Side-chain substitutions in an antibody against a RelE/ParE family toxin

The target is a bacterial RelE/ParE family toxin from a type II toxin-antitoxin system. Its site is mostly helical, mixing hydrophobic and charged side chains, with further residues from strands and loops.

Target sequence: MIAIAKQEIFSRNLNVAKKYPVNLTQQAQKDLEQIFDYIAGDSVNNATNFILQLEKKVYALEDFPDRNPLIPENEFFGTDYRHLIYKKYRVVYRIAEKNVFVLRIFHGAKLLNL

The binder is an antibody Fv that starts as: VH: QVQLQESGPGLVKPSETLSLTCTVSGFSIKNYNWHWVRQAPGKGLEWLGVIGANGSTTYNTPFTSRLTISVDTSKNQFSLKLSSVTAADTAVYYCAREFLLALSHWGQGTLVTVSS VL: EIVLTQSPDFQSVTPKEKVTITCRASQSVGQNLHWYQQKPDQSPKLLIKHVSLSQSGIPSRFSGSGSGTDFTLTINSLEAEDAATYYCQQSNSAPWTFGQGTKLEIK

Predicted starting complex, target first:
């Protein structure tokens, strides 16, 4: 009891950033593989480097995920989704119950399909 | 949904050639790197080598004179041949898919015993 | 060739406790260090790639950390199903190499 309370106070006093677990849906994982396949047709090395950098951006959503903009499609879907953009790709996600759920990862020229 | 399945004889005589095939289903073999890894009974994992989409190969040093890895894109398969086998080559042999420089998907493994 | 040395070789652990497995590389592998779980009579399964990136479907109690030559796999609150052998593996340079393995048993 006391040890738990001290741990909570310690975390609050250090101003430790709130971490949100980042969860990729099965579809978002398939999206990453499809992007890899597209780039790997020209260069496996370029595809590997690109996806690794994209994944780093996706998992960085554990820090301050609410600072990225709400998506315009929310108005039509009745949702509260956000996105980050890396190069030409959109990472669409939602925040729920102190978690980040990555829903889709796709080229920004495409329409969002939920 | 990517599935890898090793196949080949489970028993090979000393001095002969061990030959295995990995059949990939649910995924195209093109544009990826494909690995063979083995594990002697009760021992750790030993990397054997890799074949790239362009057919280029890299083998672990002890195997450079005995090991051939090949790919058949029309059958969506890649294969391993290990010549001049001895009892020390008895192991479970795994095929695996490389994704992002890690071995993301593995076959179930097949035991190959080298014995007279 | 880059040698990966794991510690400990073997550990018997009470459920719900924290487990730490270390992997030391003979030279820097950058971020190209990965962790696999192998349960008895099963194929290895990729748990964590590139030091700290958990695979989809891996329980959150598994985490990885480290850099360069020193790496750690942590299991917070061990479950009975976690009894397995754990391997680190580097893909920084050929030949790719595995650590010797760490076998975890549940008391």
């Amino acid at each position: 009891m006391i040890a738990i309370a001290k741990q909570e106070i310690f975390s609050r006093n250090l101003n430790v950033a709130k971490k949100y677990p980042v969860n990729l849906t099965q579809q978002a994982q398939k999206d990453l593989e499809q992007i890899f396949d597209y780039i790997a047709g020209d260069s496996v090395n370029n595809a590997t480097n690109f996806i690794l950098q994209l994944e780093k951006k996706v998992y960085a959503l554990e820090d301050f995920p609410d600072r990225n903009p709400l998506i315009p499609e929310n108005e039509f879907f009745g949702t509260d989704y956000r996105h980050l953009i890396y190069k030409k790709y959109r990472v669409v996600y939602r925040i729920a119950e102190k978690n980040v759920f990555v829903l889709r990862i796709f080229h920004g020229a495409k329409l969002l399909n939920l | 949904q990517v599935q890898l399945q090793e196949s080949g004889p489970g028993l090979v005589k000393p001095s002969e050639t061990l030959s295995l095939t990995c059949t990939v289903s649910g995924f195209s073999i093109k544009n990826y790197n494909w690995h063979w890894v083995r594990q002697a009974p009760g021992k750790g994992l030993e990397w054997l080598g890799v074949i790239g989409a362009n057919g280029s190969t890299t083998y672990n040093t002890p195997f450079t004179s005995r090991l051939t890895i090949s790919v058949d894109t029309s059958k969506n398969q890649f294969s391993l041949k290990l010549s001049s086998v001895t009892a020390a080559d008895t192991a479970v042999y795994y095929c695996a898919r490389e994704f992002l420089l890690a071995l993301s998907h593995w076959g179930q493994g097949t035991l190959v015993t080298v014995s007279s | 060739e880059i040698v990966l040395t794991q510690s400990p070789d073997f550990q018997s652990v009470t459920p719900k406790e924290k487990v730490t497995i270390t992997c030391r590389a003979s030279q820097s592998v950058g971020q190209n260090l990965h962790w696999y779980q192998q349960k008895p009579d099963q194929s290895p399964k990729l748990l964590i790639k590139h030091v700290s990136l958990s695979q989809s479907g891996i329980p959150s109690r598994f985490s990885g950390s480290g850099s360069g030559t020193d790496f750690t796999l942590t299991i917070n609150s061990l479950e009975a199903e976690d009894a397995a052998t754990y391997y680190c593996q580097q893909s920084n340079s050929a030949p790719w190499t595995f650590g010797q393995g760490t076998k975890l048993e549940i008391k």

The prefixes H: and L: mark the binder's heavy and light chains, and residues without a prefix belong to the target. Numbering runs sequentially along each chain. All structures and outcomes here come from computed predictions of the interface, not from measurements.

In the starting model, the heavy chain's third complementarity-determining loop (CDR-H3) lies against target Glu33, Phe36, Thr48, Ile51 and Leu52. CDR-H1 meets Phe36, Asp37 and Ala40, while the light chain reaches Leu52, Glu55 and Tyr59. Each step is made on the best design so far, called the incumbent, and compared with it.

Q: What happens when H:Phe99, in CDR-H3, is changed to Met?

A: The variant ranks far worse, and the starting design remains the incumbent. The phenylalanine ring rests against target Glu33 and Phe36. With methionine, the binder cannot be placed reliably, so there are no new contacts to compare. A flexible chain may be a poor replacement for a flat, rigid ring on this helical surface.

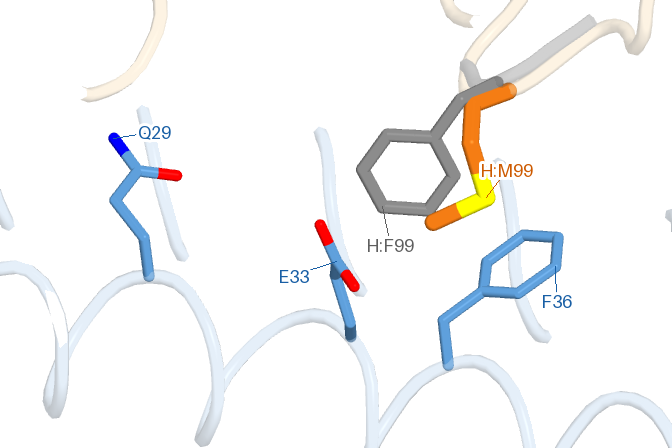
H:Phe99 to Met, with the old side chain in gray, the new one in orange, and target Gln29, Glu33 and Phe36 in blue. The close-ups each come from a single predicted structure, whose polar contacts are dashed; some don't hold up in repeat predictions, and the text doesn't count them.

Q: How does L:Leu53 to Met, in CDR-L2, compare with the incumbent?

A: It scores above it and is carried forward. Leucine touches only target Tyr59, whereas the longer, unbranched methionine also lies along Glu55 and Lys56. The pose shifts as well, bringing H:Asn31 against Val44 and H:Leu100 against Glu55. The gain could come from the local fit, the altered seating, or both.

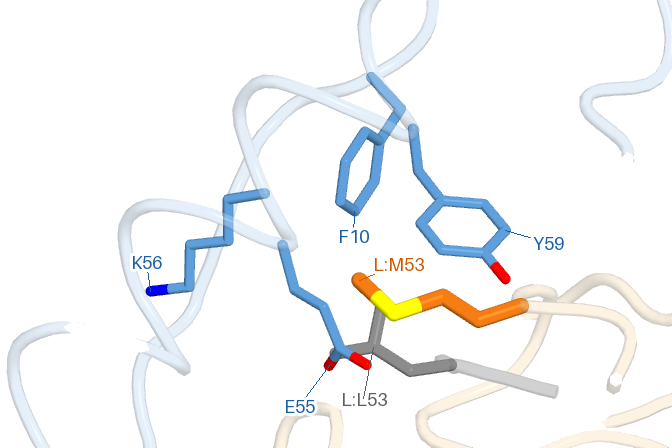
L:Leu53 to Met, shown with target Phe10, Glu55, Lys56 and Tyr59.

Q: What is the effect of H:Phe99 to Tyr?

A: The ranking is about the same, so phenylalanine stays. Tyrosine keeps the packing against target Glu33 and Phe36, which suggests that the aromatic ring is what matters and that a hydroxyl is tolerated. Elsewhere contacts are traded: H:Leu100 gains Phe36 and loses Glu55, H:Leu101 gains Thr48, and H:Asn31 loses Val44.

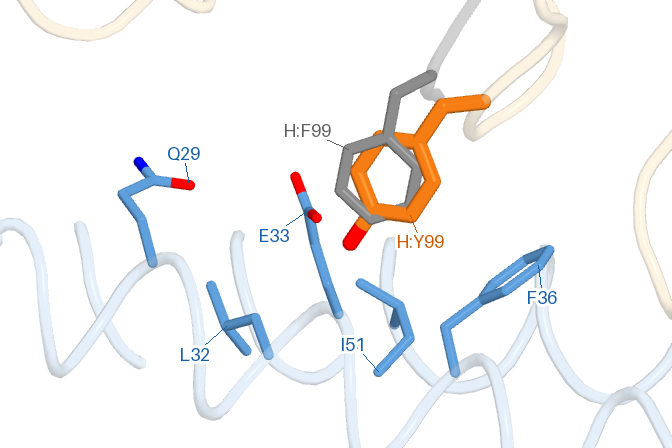
H:Phe99 to Tyr, shown with target Glu33, Phe36 and Ile51.

Q: This step pairs L:Gln31 to Glu, in CDR-L1, with L:Ser54 to Leu, in CDR-L2. How does it fare?

A: The modelled interface improves, and both substitutions join the incumbent. Position L:31 has no lasting contact with the target before or after. Position L:54 hydrogen bonds to Tyr59 through its backbone, which serine and leucine do alike. The visible gain is nearby, where L:Ser56 now rests on target Leu24. Leucine may help seat the loop, but the paired step cannot assign credit to either substitution.

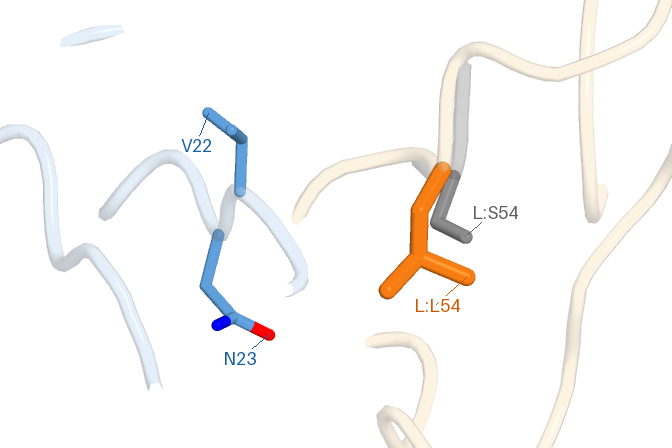
L:Ser54 to Leu, shown with target Val22 and Asn23.

Q: What follows from changing the framework residue L:Lys49 to His?

A: The result is a far poorer predicted binder, and lysine is retained. Lysine forms a salt bridge with target Glu55, while histidine, shorter and mostly uncharged at neutral pH, offers only a hydrogen bond. Packing is also lost between H:Asn31 and Val44, H:Leu100 and Glu55, and L:Ser60 and Pro21. The charge pair probably helps position both chains.

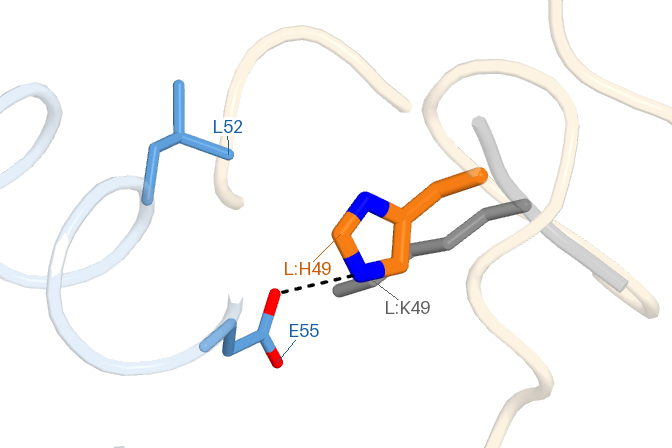
L:Lys49 to His, shown with target Leu52 and Glu55.

Q: Where does H:His105 to Arg, in CDR-H3, rank when combined with L:Met53 to Ile?

A: The pair ranks worse, and neither is kept. Histidine and arginine both merely graze target Glu33, so the added charge yields no salt bridge. Isoleucine holds Tyr59 but gives up Glu55 and Lys56. The L:Leu54 backbone bond to Tyr59 disappears too, as do the contacts of H:Asn31 with Val44 and H:Leu100 with Glu55. Isoleucine's branch next to the backbone may disturb CDR-L2, though the arginine could share the blame.

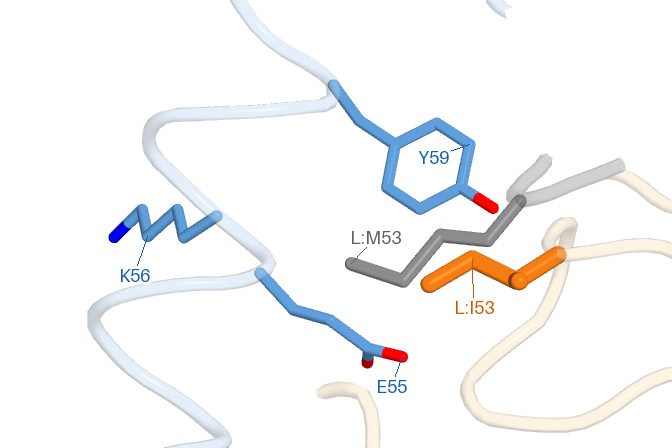
L:Met53 to Ile, shown with target Glu55, Lys56 and Tyr59.

Q: Suppose H:Lys30 to Ser, in CDR-H1, is made together with L:Leu54 to Ser. What is predicted?

A: The modelled interface deteriorates sharply, so the incumbent stands. Neither residue at H:30 contacts the target consistently, and the backbone bond from L:54 to Tyr59 survives. H:Tyr32 gains packing on Asp37 while H:Asn31 loses Val44. These small changes do not explain so large a drop, and the two substitutions cannot be separated.

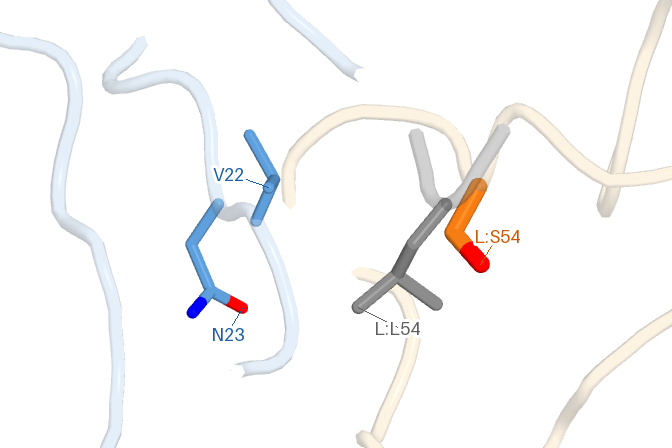
L:Leu54 to Ser, shown with target Val22 and Asn23.

Q: How does the design respond to L:Leu54 to Tyr?

A: It scores far below the incumbent, which keeps leucine. Tyrosine preserves the backbone bond to target Tyr59, packs against that residue and adds a hydrogen bond to the backbone of Val22. Elsewhere, L:Ser56 loses Leu24, H:Asn31 loses Val44, H:Leu100 exchanges Glu55 for Phe36, and H:Tyr32 gains Asp37. One reading is that the bulky ring makes its own contacts at the expense of the wider fit.

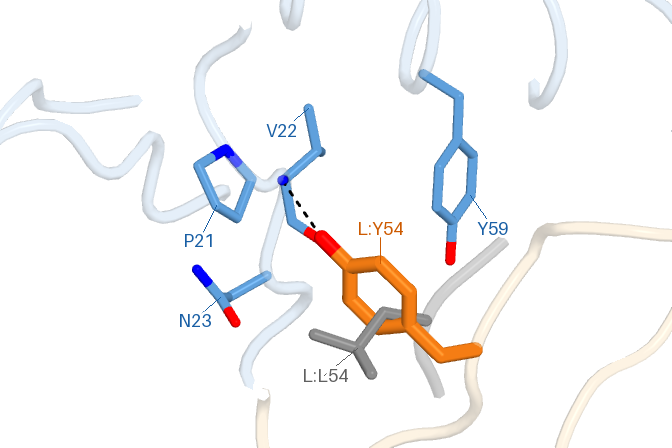
L:Leu54 to Tyr, shown with target Pro21, Val22, Asn23 and Tyr59.

Q: What does H:Leu100 to Ile, in CDR-H3, do?

A: It gives a better predicted binder, which becomes the incumbent. Both isomers sit against target Thr48, Ile51 and Leu52, but isoleucine touches Phe36 in place of Glu55. Its neighbour H:Phe99 now reaches Ile51 as well. Moving the branch seems to suit the shape of this largely hydrophobic patch without adding bulk.

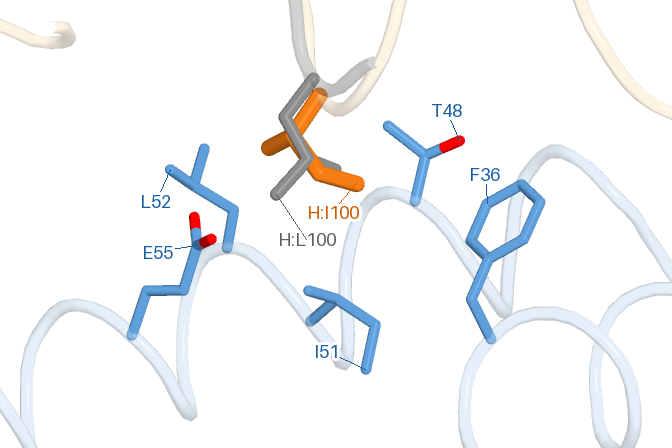
H:Leu100 to Ile, shown with target Phe36, Thr48, Ile51, Leu52 and Glu55.

Q: What is the outcome of H:Phe27 to Lys, in CDR-H1, alongside H:Phe99 to Val?

A: The combination is expected to hurt greatly and is set aside. H:Phe27 only brushes target Glu33 and Asp37, and lysine forms salt bridges with both. Valine at H:99, however, has no stable contact where the ring covered Glu33, Phe36 and Ile51. Losing the ring is the likelier cause, given the methionine result, although replacing H:Phe27 might also unsettle CDR-H1.

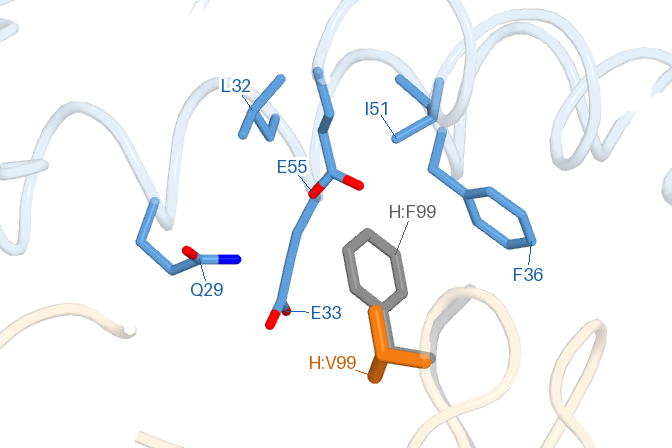
H:Phe99 to Val, shown with target Glu33, Phe36 and Ile51.

Q: How does L:Met53 to Leu fare in the present incumbent?

A: It ranks far worse, and methionine stays. Leucine keeps only target Tyr59, letting go of Glu55 and Lys56. H:Asn31 slips off Val44, while H:Tyr32 gains packing on Asp37. Methionine is thus preferred to leucine in two backgrounds, which points to shape, since both are hydrophobic.

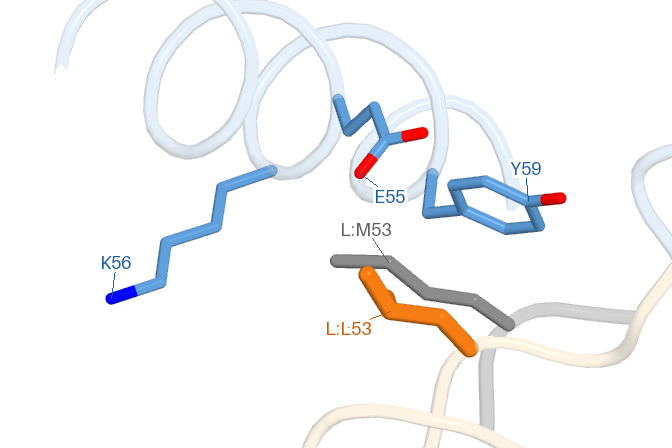
L:Met53 to Leu, shown with target Glu55, Lys56 and Tyr59.

Q: What about L:Leu54 to Lys?

A: The variant scores about level with the incumbent and is not adopted. Lysine retains the backbone bond to target Tyr59 and adds a hydrogen bond to Asn23. L:Ser60 also bonds to Asn23 and Asn99, and H:Tyr32 gains packing on Asp37. The new polar bonds may do little more than replace bonds to water. Position L:54 appears to accept a flexible charged chain as readily as leucine.

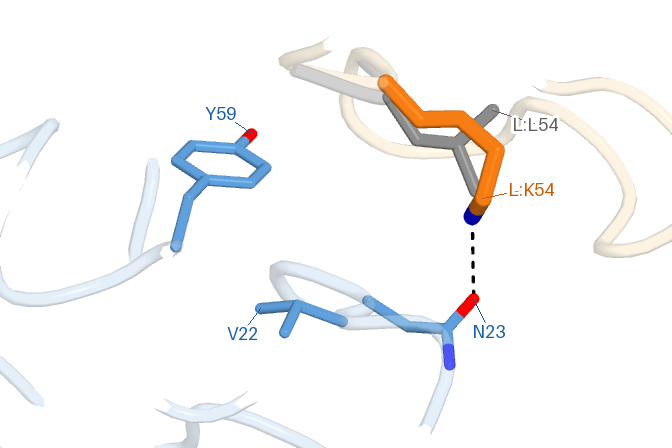
L:Leu54 to Lys, shown with target Val22, Asn23 and Tyr59.

Q: Further along CDR-L2, what comes of L:Ser56 to Tyr?

A: Predicted binding is essentially unchanged, so serine remains. Serine hydrogen bonds to the backbone of target Leu24 and fits against Leu24 and Gln29. Tyrosine loses that bond and lies across Thr25, Gln26 and Gln29. Its broader packing plausibly makes up for the loss.

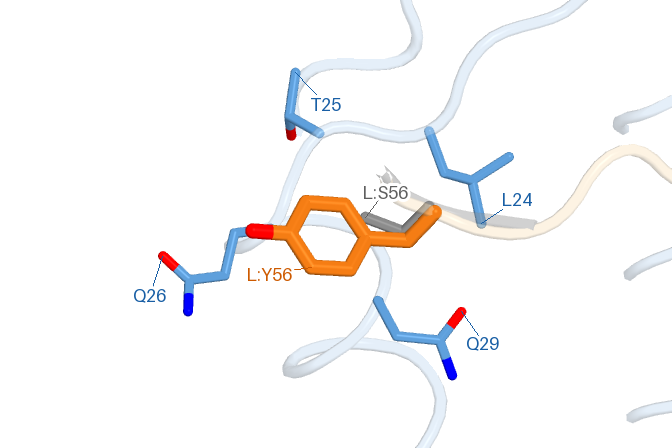
L:Ser56 to Tyr, shown with target Leu24, Thr25, Gln26 and Gln29.

Q: And what comes of L:Ser56 to Asp?

A: The modelled interface deteriorates severely, and the substitution is dropped. Aspartate makes only glancing contact with target Leu24, losing both the hydrogen bond and the packing on Gln29. H:Asn31 also loses Val44, while H:Tyr32 gains Asp37. A carboxylate cannot donate a hydrogen bond as serine does and is costly to bury, and it apparently has nothing like tyrosine's ring to offer in return.

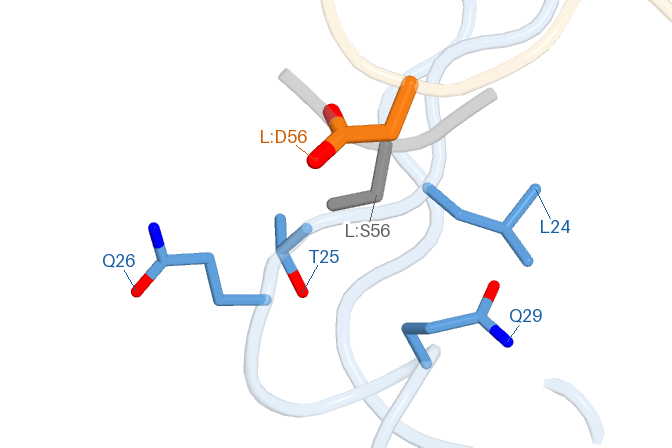
L:Ser56 to Asp, shown with target Leu24, Thr25, Gln26 and Gln29.

Q: Where does L:Met53 to Gln leave the design?

A: It ranks about the same, and methionine is kept. Glutamine packs only against target Tyr59, just as leucine and isoleucine do, so contact with Glu55 and Lys56 cannot by itself explain methionine's advantage over leucine. Methionine and glutamine are both long and flexible, with no branch near the backbone, and that shape may be what counts.

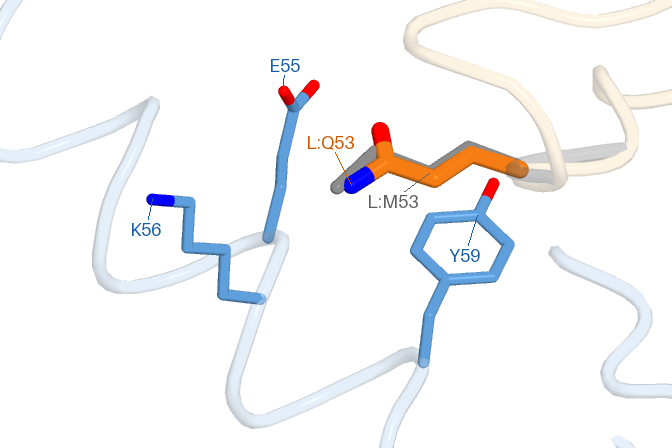
L:Met53 to Gln, shown with target Glu55, Lys56 and Tyr59.

The best design overall carries H:Leu100 to Ile, L:Gln31 to Glu, L:Leu53 to Met and L:Ser54 to Leu. It ranks far better than the start, and its interface is predicted with confidence.

Final sequence: VH: QVQLQESGPGLVKPSETLSLTCTVSGFSIKNYNWHWVRQAPGKGLEWLGVIGANGSTTYNTPFTSRLTISVDTSKNQFSLKLSSVTAADTAVYYCAREFILALSHWGQGTLVTVSS VL: EIVLTQSPDFQSVTPKEKVTITCRASQSVGENLHWYQQKPDQSPKLLIKHVSMLQSGIPSRFSGSGSGTDFTLTINSLEAEDAATYYCQQSNSAPWTFGQGTKLEIK

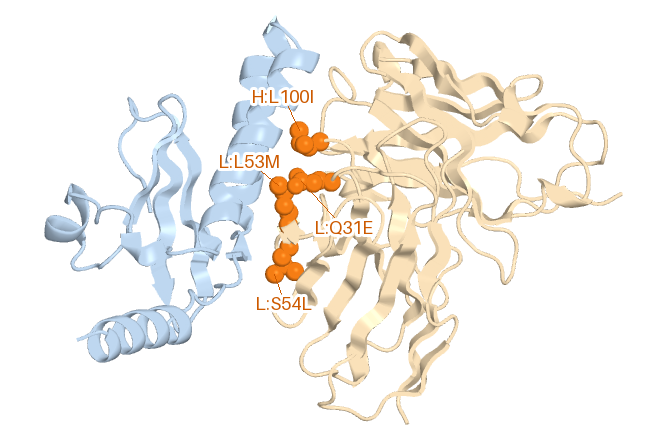
The whole final complex, with the target in pale blue, the binder in pale orange and the side chains that differ from the start as orange spheres.

Against this target, the predictions favor an aromatic ring at H:99 and isoleucine over leucine at H:100, together covering the patch around Phe36, Ile51 and Leu52. Polar partners meet the site's acidic residues: H:Arg97 pairs with Glu33, H:Tyr32 bonds to Asp37, and L:Lys49 pairs with Glu55, though only the last is tested by substitution. In CDR-L2, they favor methionine or glutamine at L:53 against Tyr59, leucine or lysine at L:54, and serine or tyrosine at L:56.

They disfavor removing the ring at H:99, giving up the salt bridge at L:49, and placing a branched hydrophobic residue at L:53, tyrosine at L:54 or aspartate at L:56. Extra hydrogen bonds or salt bridges do not guarantee a better predicted binder, so each needs weighing against the fit of the whole interface.